A nanobody against the RNA methyltransferase RsmD

A protein surface rich in lysine, asparagine and histidine poses a chemical problem for a binder. Its polar groups are already well served by water, and each one that is buried needs a new partner, while only scattered aliphatic side chains offer anything oily to hold. Such was the site considered here, a patch of helices, strands and loops on the 16S rRNA (guanine(966)-N(2))-methyltransferase RsmD from an Acholeplasmataceae bacterium.

The target sequence was: MKIISGKHRSRIIKYHKSETTRPTSNMVREGVFNMLSDITDFTVLDLFAGSGQYGLEALSRGAKHVYFNDIDRKNVKLIKENIKSLNEELNATVHNLDYEKAINHYENNNLKFDLIFIDPPYFKGIYENVIKLILPRLNETGVIIIEISKTLDLDLSNFNIEILKDRNYGSKRILIITSI

The starting nanobody was: DVQLVESGGGLVQAGGSLRLSCAASGFTFSENKMYWGRQAPGKGREWVSGIGWDGSVTAYASSVKGRFTISRDNAKNTLYLQMNNLKPEDTALYYCVKEVSLDLDNVHRYNPLDYWGQGTQVTVSS

Predicted structure:
Amino acid sequence: MKIISGKHRSRIIKYHKSETTRPTSNMVREGVFNMLSDITDFTVLDLFAGSGQYGLEALSRGAKHVYFNDIDRKNVKLIKENIKSLNEELNATVHNLDYEKAINHYENNNLKFDLIFIDPPYFKGIYENVIKLILPRLNETGVIIIEISKTLDLDLSNFNIEILKDRNYGSKRILIITSI
Amino acid sequence: DVQLVESGGGLVQAGGSLRLSCAASGFTFSENKMYWGRQAPGKGREWVSGIGWDGSVTAYASSVKGRFTISRDNAKNTLYLQMNNLKPEDTALYYCVKEVSLDLDNVHRYNPLDYWGQGTQVTVSS
């Protein structure tokens, strides 16, 4: 896995090759960030971080601070190793929580984000529940990036949101949404 | 329980030097970034300096850059701030600060965003 652009371009990041963990492809990450404007000085959340690929790319592209969360301790260890290898310790915060407890912590501390990545393990209703809980954490002009299976029929009509982008990259569908 | 105990403050004349220490316990010190904060009388808290996990990355507020040096000794679980060429405007209560590290084992025990020590007073006379 490698960083695509920014101050850490071409740096190799580590990932777990466990049976349950798969890295986001370079093509999908490149597509996602090509759809975004300049993210300099953004506060970013990588809520289901895995090896931290989205959040690490954001750091490389000039994000002010990135919050990483993952429920799996092995992923959290790997995220910290990758942050250290990039010398980004002072621009990153790493938590090891389930997503509901993580969001509750952000709420209790009045944290809001300009850019939020959502790439959870699939189960019925996961996307709708995450969106409901995380929308209050989005800054006025912020966006949420949702990575879903190309074949998933996700109905967001009950939320006060606007879909800014809806693009396919290989087997993945990327939604960029904002609050209205 | 996280404990942060600052020491090394005192009264010093302008142009002098002090070295602050912070003894840390109750967490894995070497896995946590640390920083120094200060609060002058009648003013809000100010970030002073920060240091990454192994000490290789450091940052300073513009008001102290070139005069203060942050360091850490992970074998002794100790954070340091060397303060040189002190000025009356450096008079403050200085705090050792640890960012909260949350996981499923301790999320119910930790509600604040950061842990702050009791502080050590630095007074610089003109």

All structures and binding outcomes described here came from computation, and none was measured. Residues are numbered sequentially along each chain, without an antibody numbering scheme.

At the start, the nanobody's CDR1 and CDR2 loops met the target from Lys80 to Ala92, while its long CDR3 ran along the strand carrying Thr93 to Asn96 and reached the helix bearing His105 and Asn109. In each round, a script applied one or more mutations to the best design so far, called the baseline.

1. Asn111Asp, in CDR3, made a far poorer predicted binder. The original asparagine had only grazed target Asn109, yet with aspartate the nanobody no longer had a reliable modelled pose. The swap kept the side chain's shape while adding a negative charge, but so faint a contact did not explain so large an effect. The starting design remained the baseline.

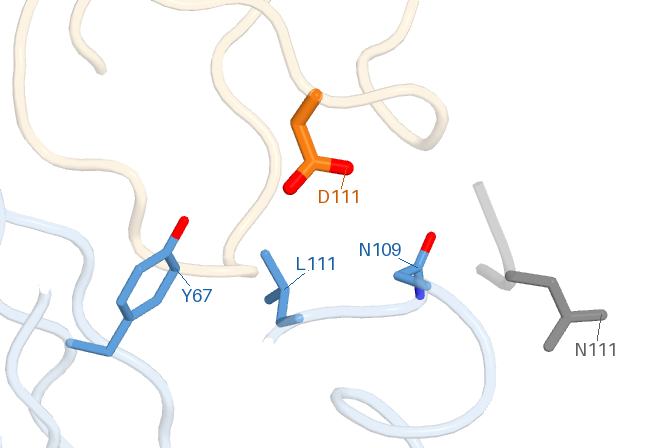
Asn111Asp laid onto the earlier pose near target Tyr67, Asn109 and Leu111, with the old side chain gray, the new one orange and target residues blue, as in all the close-ups. Here and below, any dashes link polar atoms that lie close in one sampled model; a bond that most other predictions lack is treated as absent in the text.

2. Leu113Gln, also in CDR3, was computed to be strongly unfavorable and was dropped. The leucine had rested against target Asn109 and hydrogen-bonded to it through its own backbone, whereas the variant could not be placed with confidence. Glutamine could in principle have made the same backbone bond, so the likelier loss was the leucine's nonpolar packing.

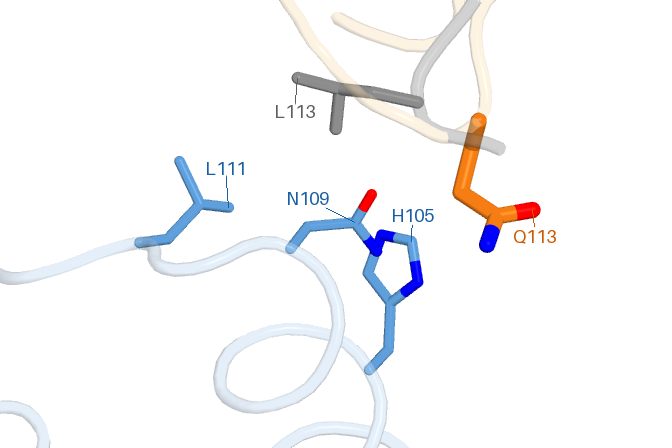
Leu113Gln laid onto the earlier pose beside target His105, Asn109 and Leu111.

3. His108Glu, Asn111Asp and Pro112Gln together gave a better predicted binder, which became the baseline. In this stretch of CDR3, Glu108 gave up the histidine's slight touch on target Lys101, and Asp111 still only brushed target Asn109. Gln112, however, made a backbone hydrogen bond to Asn109, which the proline had merely grazed. Binder Tyr110 also gained packing and a backbone hydrogen bond with target His105, while binder Asp103 lost its salt bridge to target Arg73 and binder Val107 left target Leu97. Proline has no backbone NH and restricts the chain, so replacing it may have let the loop settle against the helix, although no mutation could be credited alone. Asp111, so costly by itself, was evidently tolerated in this company.

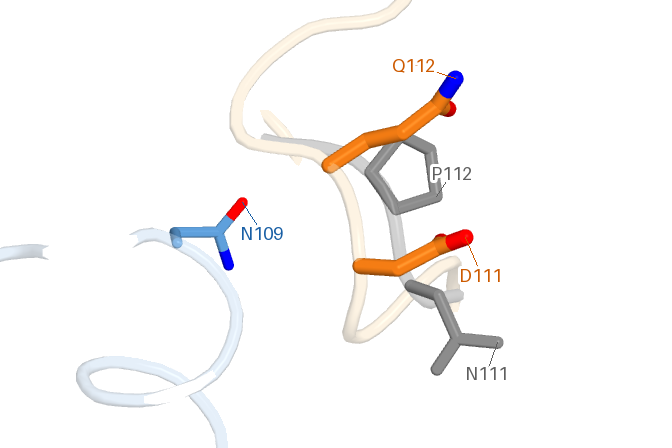
Asn111Asp and Pro112Gln beside target Asn109.

4. The pairing of Asp54Ser in CDR2 with Asp103Tyr in CDR3 was computed to be favorable, and both were carried forward. Asp54 had formed a salt bridge with target Lys84, but had also sat close to the like charge of target Glu89. Serine packed against Lys84 and hydrogen-bonded to Glu89 through both side chain and backbone. Tyr103 kept the contact with target Asn96 and added one with target Val76. Elsewhere, binder Trp53 traded its packing on Lys84 for hydrogen bonds to Glu89, and the backbone of binder Glu31 bonded to target Lys80. Relief of charge repulsion and a larger packing surface were both plausible contributors, and this round could not separate them.

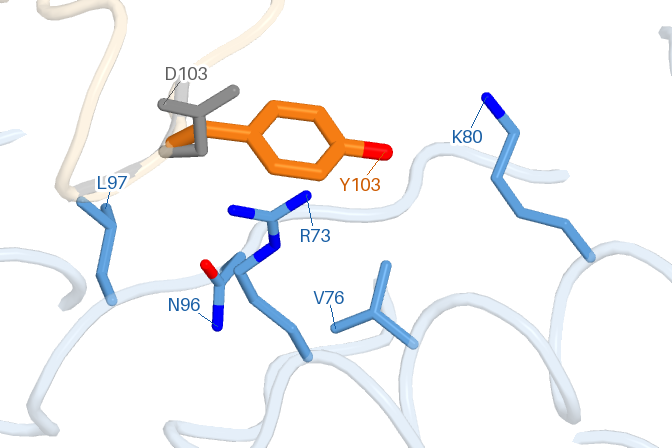
Asp103Tyr among target Arg73, Val76, Lys80, Asn96 and Leu97.

5. With Asp111Gln and Gln112His, the nanobody was a much poorer predicted binder, and the baseline stood. Position 111 lost its faint contacts with the target helix, and His112 only skimmed target Asn109, where glutamine had made a backbone hydrogen bond. The changes spread well beyond these positions: binder Leu104 lost its backbone pairing with target Asn96, Tyr103 left target Val76, and Lys33 lost its bond to the backbone of target Glu89. A new salt bridge from binder Glu31 to target Arg73 did not compensate, which suggested that the nanobody had shifted into a less complementary position.

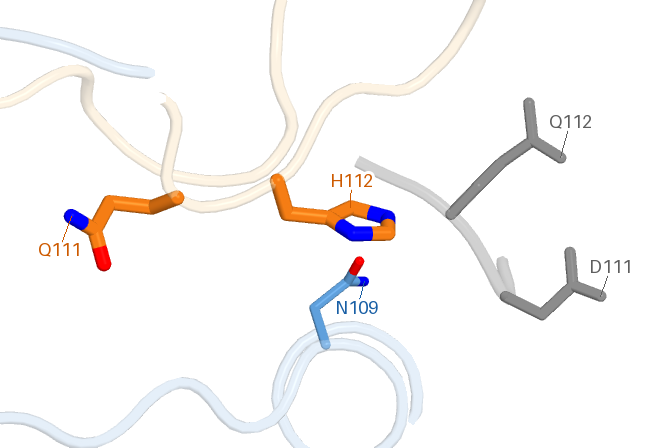
Gln112His and Asp111Gln near target Asn109, with the old binder laid onto the new pose.

6. Gly52Val in CDR2, combined with Asp105Gly in CDR3, was computed to be highly unfavorable, and neither was kept. Gly52 had lain just within reach of target Glu89 and Leu90, and Asp105 had formed a salt bridge with target Arg73. No dependable pose remained afterward. Crowding by the valine or removal of the charge pair could each have been responsible.

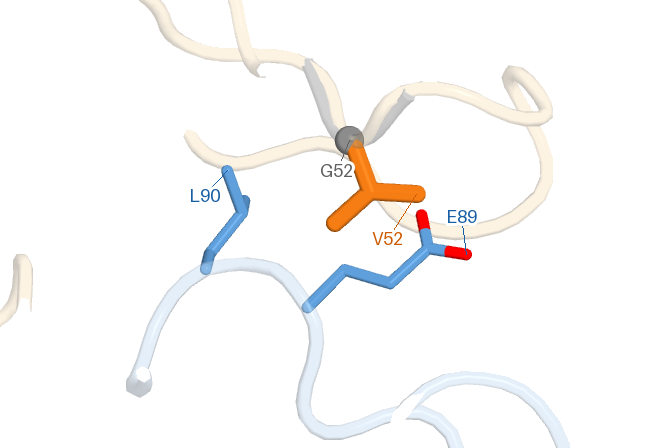
Gly52Val laid onto the earlier pose next to target Glu89 and Leu90.

7. Lys33Phe, Leu102Asn and Tyr103Glu produced a far poorer predicted binder, with no credible pose, and were discarded. In CDR1, Lys33 had donated hydrogen bonds to the backbone of target Glu89 and Ala92, something a phenyl ring cannot do. In CDR3, Leu102 had packed among target His95, Leu97 and His105, and Tyr103 against Val76 and Asn96. The set thus removed a donor from a polar site and put polar groups into two packing sites, leaving the blame undivided.

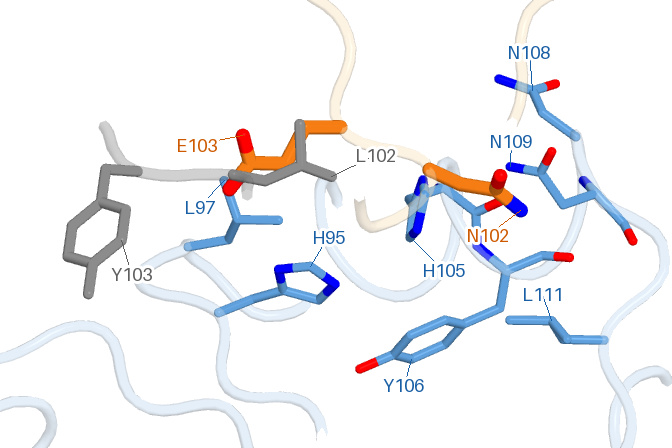
Leu102Asn and Tyr103Glu laid onto the earlier pose, with target His95, Leu97, His105 and Asn109 among the residues drawn.

8. Asp114Phe, at the end of CDR3, yielded a better predicted binder and entered the baseline. Neither the aspartate nor the phenylalanine held a lasting contact with the target, so the interface did not account for the gain. An effect on the loop's own conformation was possible but remained conjecture.

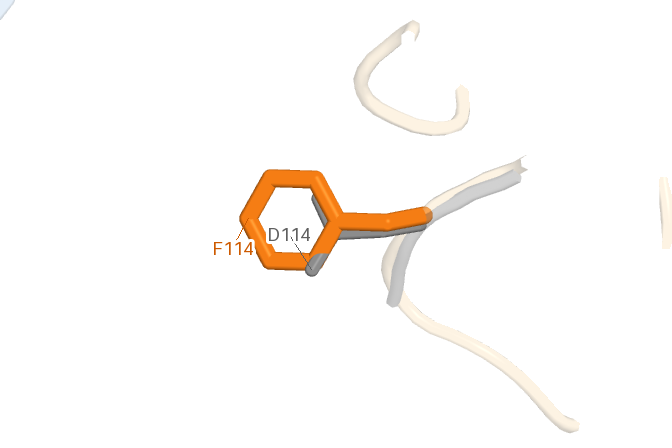
Asp114Phe, with no target residue close enough to be drawn.

9. Glu31Leu, Gly52Arg and Asp105Glu, one mutation in each CDR, were computed to be very unfavorable as a group and were set aside. The backbone of Glu31 had bonded to target Lys80, Gly52 had lain by Glu89 and Leu90, and Asp105 had paired with Arg73. The variant had no trustworthy pose. Leucine retained a backbone and glutamate retained the charge, so the bulky arginine in place of glycine was a natural suspect, though it was not tested alone.

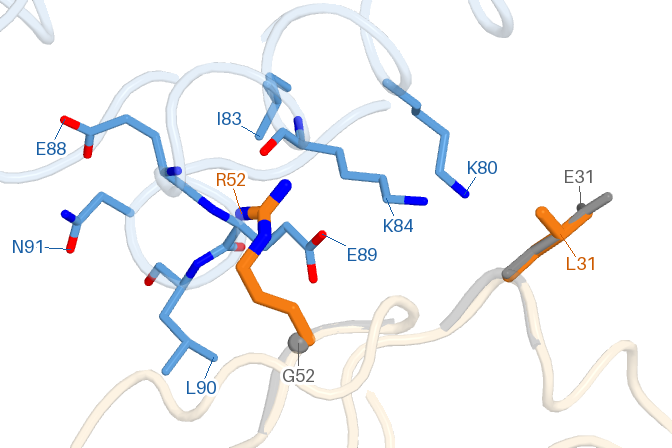
Glu31Leu and Gly52Arg laid onto the earlier pose, with target Lys80, Ile83, Lys84, Glu89 and Leu90 among the residues drawn.

10. Leu113Tyr made the nanobody a much poorer predicted binder, so leucine stayed. In the baseline it packed against both Asn109 and Leu111 of the target, whereas tyrosine kept only the Asn109 contact. Backbone hydrogen bonds from binder Gln112 to target Asn109 and from binder Leu102 to target His95 also disappeared. Taken with the glutamine of round 2, this suggested that the position needed a compact aliphatic side chain, which neither an amide nor a large ring could replace.

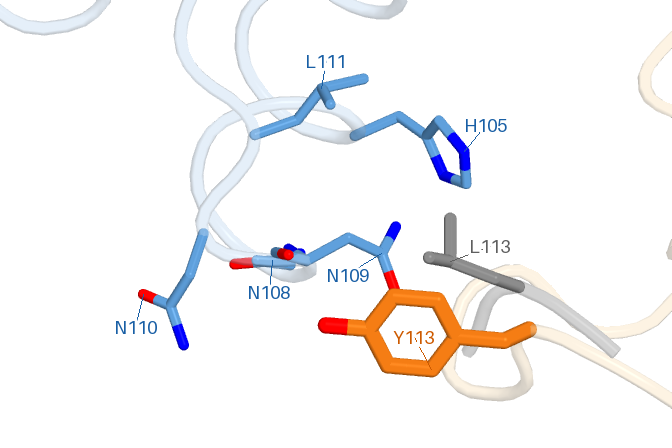
Leu113Tyr beside target His105, Asn108, Asn109, Asn110 and Leu111.

11. Ala59Val, in CDR2, was computed to be roughly neutral, and the baseline was unchanged. Valine packed against target Leu90, which alanine had scarcely reached, and binder Val57 gained a contact with target Glu89. There was apparently room for the larger side chain, but the added packing brought no clear predicted benefit.

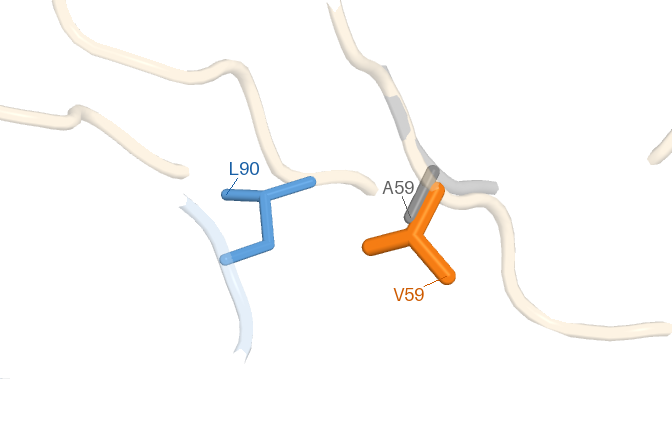
Ala59Val next to target Leu90.

12. A poorer predicted binder resulted from Gly55Asn in CDR2 with Asp111Tyr in CDR3, and the pair was not retained. Asn55 lost the glycine's slight contact with target Glu89, while Tyr111, like the aspartate, only brushed target Asn108 and Asn109. Binder Tyr35, Trp53 and Val57 gained packing on target Leu90, Lys84 and Glu89, respectively. In exchange, the backbone hydrogen bonds from binder Glu31 to Lys80 and from Trp53 to Glu89 were lost, as was the packing of Ser54 on Lys84. The pattern hinted at a rearrangement around CDR2, without establishing which mutation caused it.

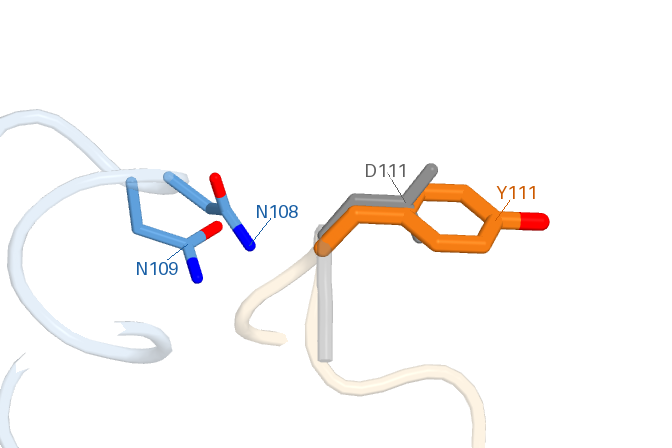
Asp111Tyr near target Asn108 and Asn109.

13. Gly52Thr, on its own, was computed to be severely unfavorable and was rejected. The glycine's light contact with target Glu89 and Leu90 gave way to a complex with no reliable pose. This isolated a position that had previously changed only alongside others. Valine, arginine and threonine differ greatly in chemistry, yet each accompanied the same result, suggesting that CDR2 needed either the small size of glycine or its backbone freedom.

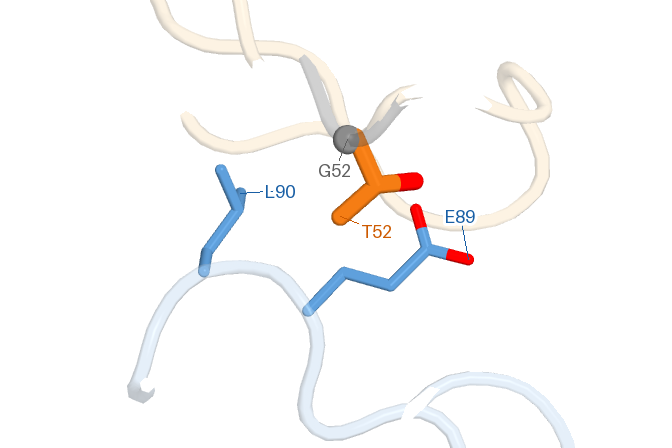
Gly52Thr laid onto the earlier pose beside target Glu89 and Leu90.

14. The CDR3 combination Leu102Thr, Tyr103Trp and Gln112Ser was a far poorer predicted binder than the baseline, which was kept. Leu102 had packed on target His95, Leu97 and His105 and made backbone hydrogen bonds to His95 and Asn96, but threonine managed only a glancing contact with His95. Trp103 retained target Asn96 while losing Arg73 and Val76, and Ser112 lost the backbone bond to target Asn109. Binder Leu104 also came away from Asn96 and Leu97, and the salt bridge from binder Asp105 to Arg73 broke. The loop appeared to have peeled off the strand, perhaps because side-chain packing had been holding its backbone in register.

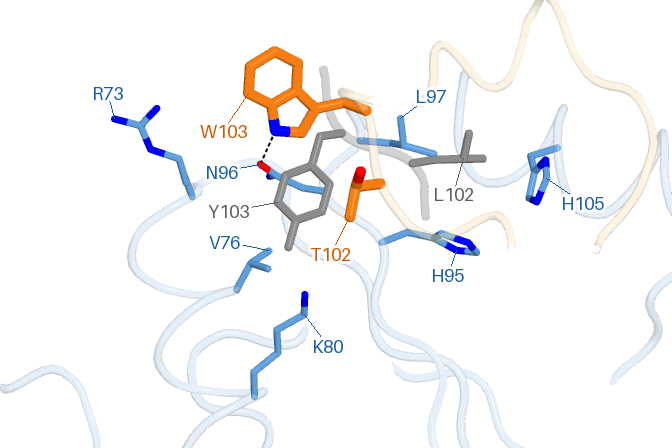
Leu102Thr and Tyr103Trp with target Arg73, Val76, Lys80, His95, Asn96, Leu97 and His105.

15. Lys33Arg, in CDR1, was computed to be deeply unfavorable, and lysine was retained. The lysine had bonded to the backbone of target Glu89 and Ala92 while lying against Leu90, but with arginine no convincing pose was found. Positive charge alone was therefore insufficient. A compact ammonium group probably fitted between the backbone carbonyls in a way that a broad, flat guanidinium could not, a reading also consistent with the phenylalanine of round 7.

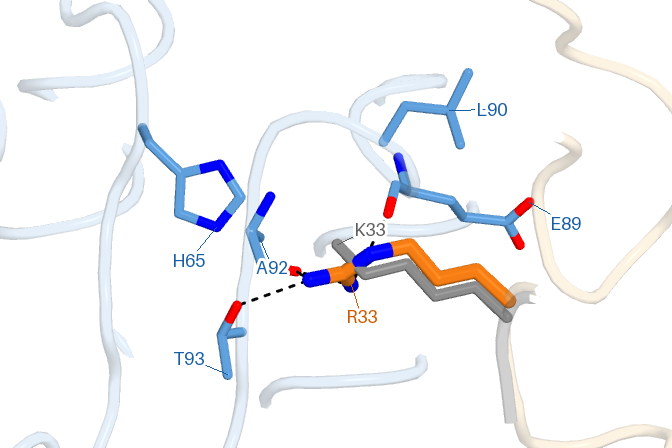
Lys33Arg among target His65, Glu89, Leu90, Ala92 and Thr93.

16. Glu99Leu, near the start of CDR3, left a much poorer predicted binder and was not adopted. The glutamate had both packed against target Thr93 and hydrogen-bonded to it, and the variant could not be positioned reliably. Leucine offered a packing surface but no side-chain acceptor, so the polar interaction was probably what mattered.

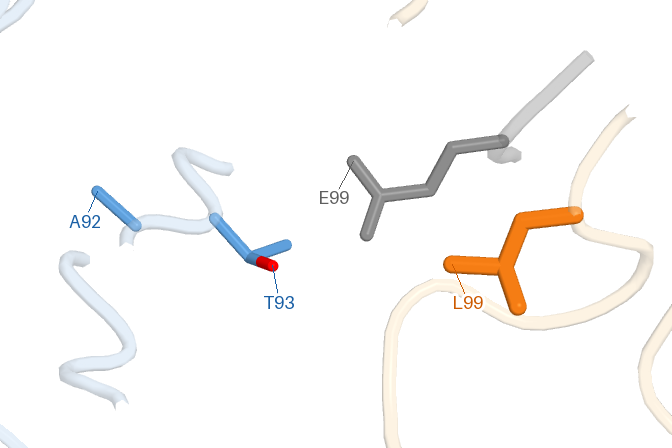
Glu99Leu beside target Ala92 and Thr93.

17. Ile51Leu, in CDR2, gave neither a better nor a poorer predicted binder to any clear degree, and the baseline kept its isoleucine. Both isomers made only marginal contact with target Leu90, consistent with a position that contributed little directly to the interface.

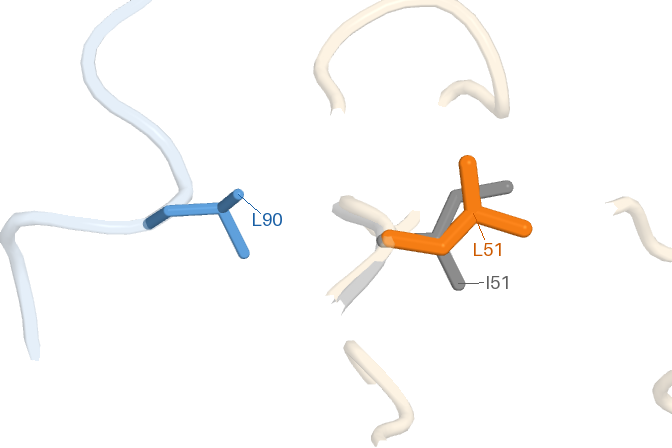
Ile51Leu near target Leu90.

The best design overall was the baseline established in round 8, carrying Asp54Ser, Asp103Tyr, His108Glu, Asn111Asp, Pro112Gln and Asp114Phe. It was a far better predicted binder than the starting nanobody, and its interface was modelled with confidence.

Its sequence was: DVQLVESGGGLVQAGGSLRLSCAASGFTFSENKMYWGRQAPGKGREWVSGIGWSGSVTAYASSVKGRFTISRDNAKNTLYLQMNNLKPEDTALYYCVKEVSLYLDNVERYDQLFYWGQGTQVTVSS

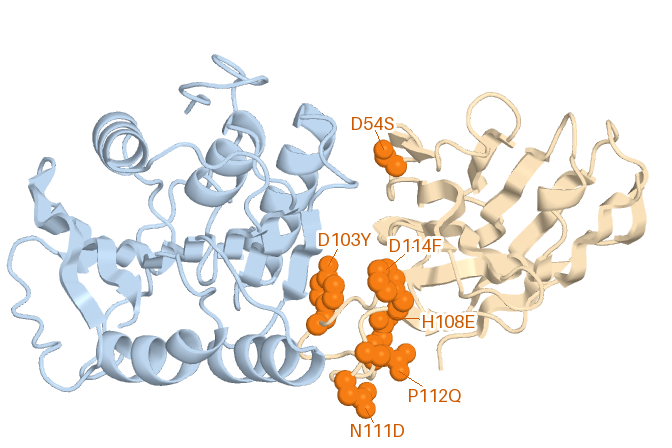
The whole final complex, with the target pale blue, the binder pale orange and the side chains that differ from the start as orange spheres.

What the predictions favored for this target was a well-fitted polar interface supported by a few packing side chains. Around target Glu89 to Thr93, they favored lysine at binder position 33 to reach the backbone, glutamate at 99 to bond with Thr93, and glycine at 52. A neutral hydrogen-bonding serine at 54 suited the neighborhood of Glu89, with binder Trp53 and Val57 packing nearby. Along target His95 to Leu97, the favored designs paired backbone with backbone through binder Leu102 and Leu104, flanked by Tyr103 on target Val76 and Asp105 on target Arg73. At the target helix, they used binder Tyr110 against His105, the backbone of Gln112 against Asn109, and an aliphatic Leu113. Phenylalanine at 114 was also favored, for reasons the contacts did not reveal.

The predictions argued against adding a side chain at 52, exchanging Lys33 even for arginine, making position 99 nonpolar, or putting a polar or aromatic residue at 113. Less directly, since those mutations came in groups, they also argued against small polar residues at 102 and against changes that loosened the backbone hydrogen bonds of CDR3.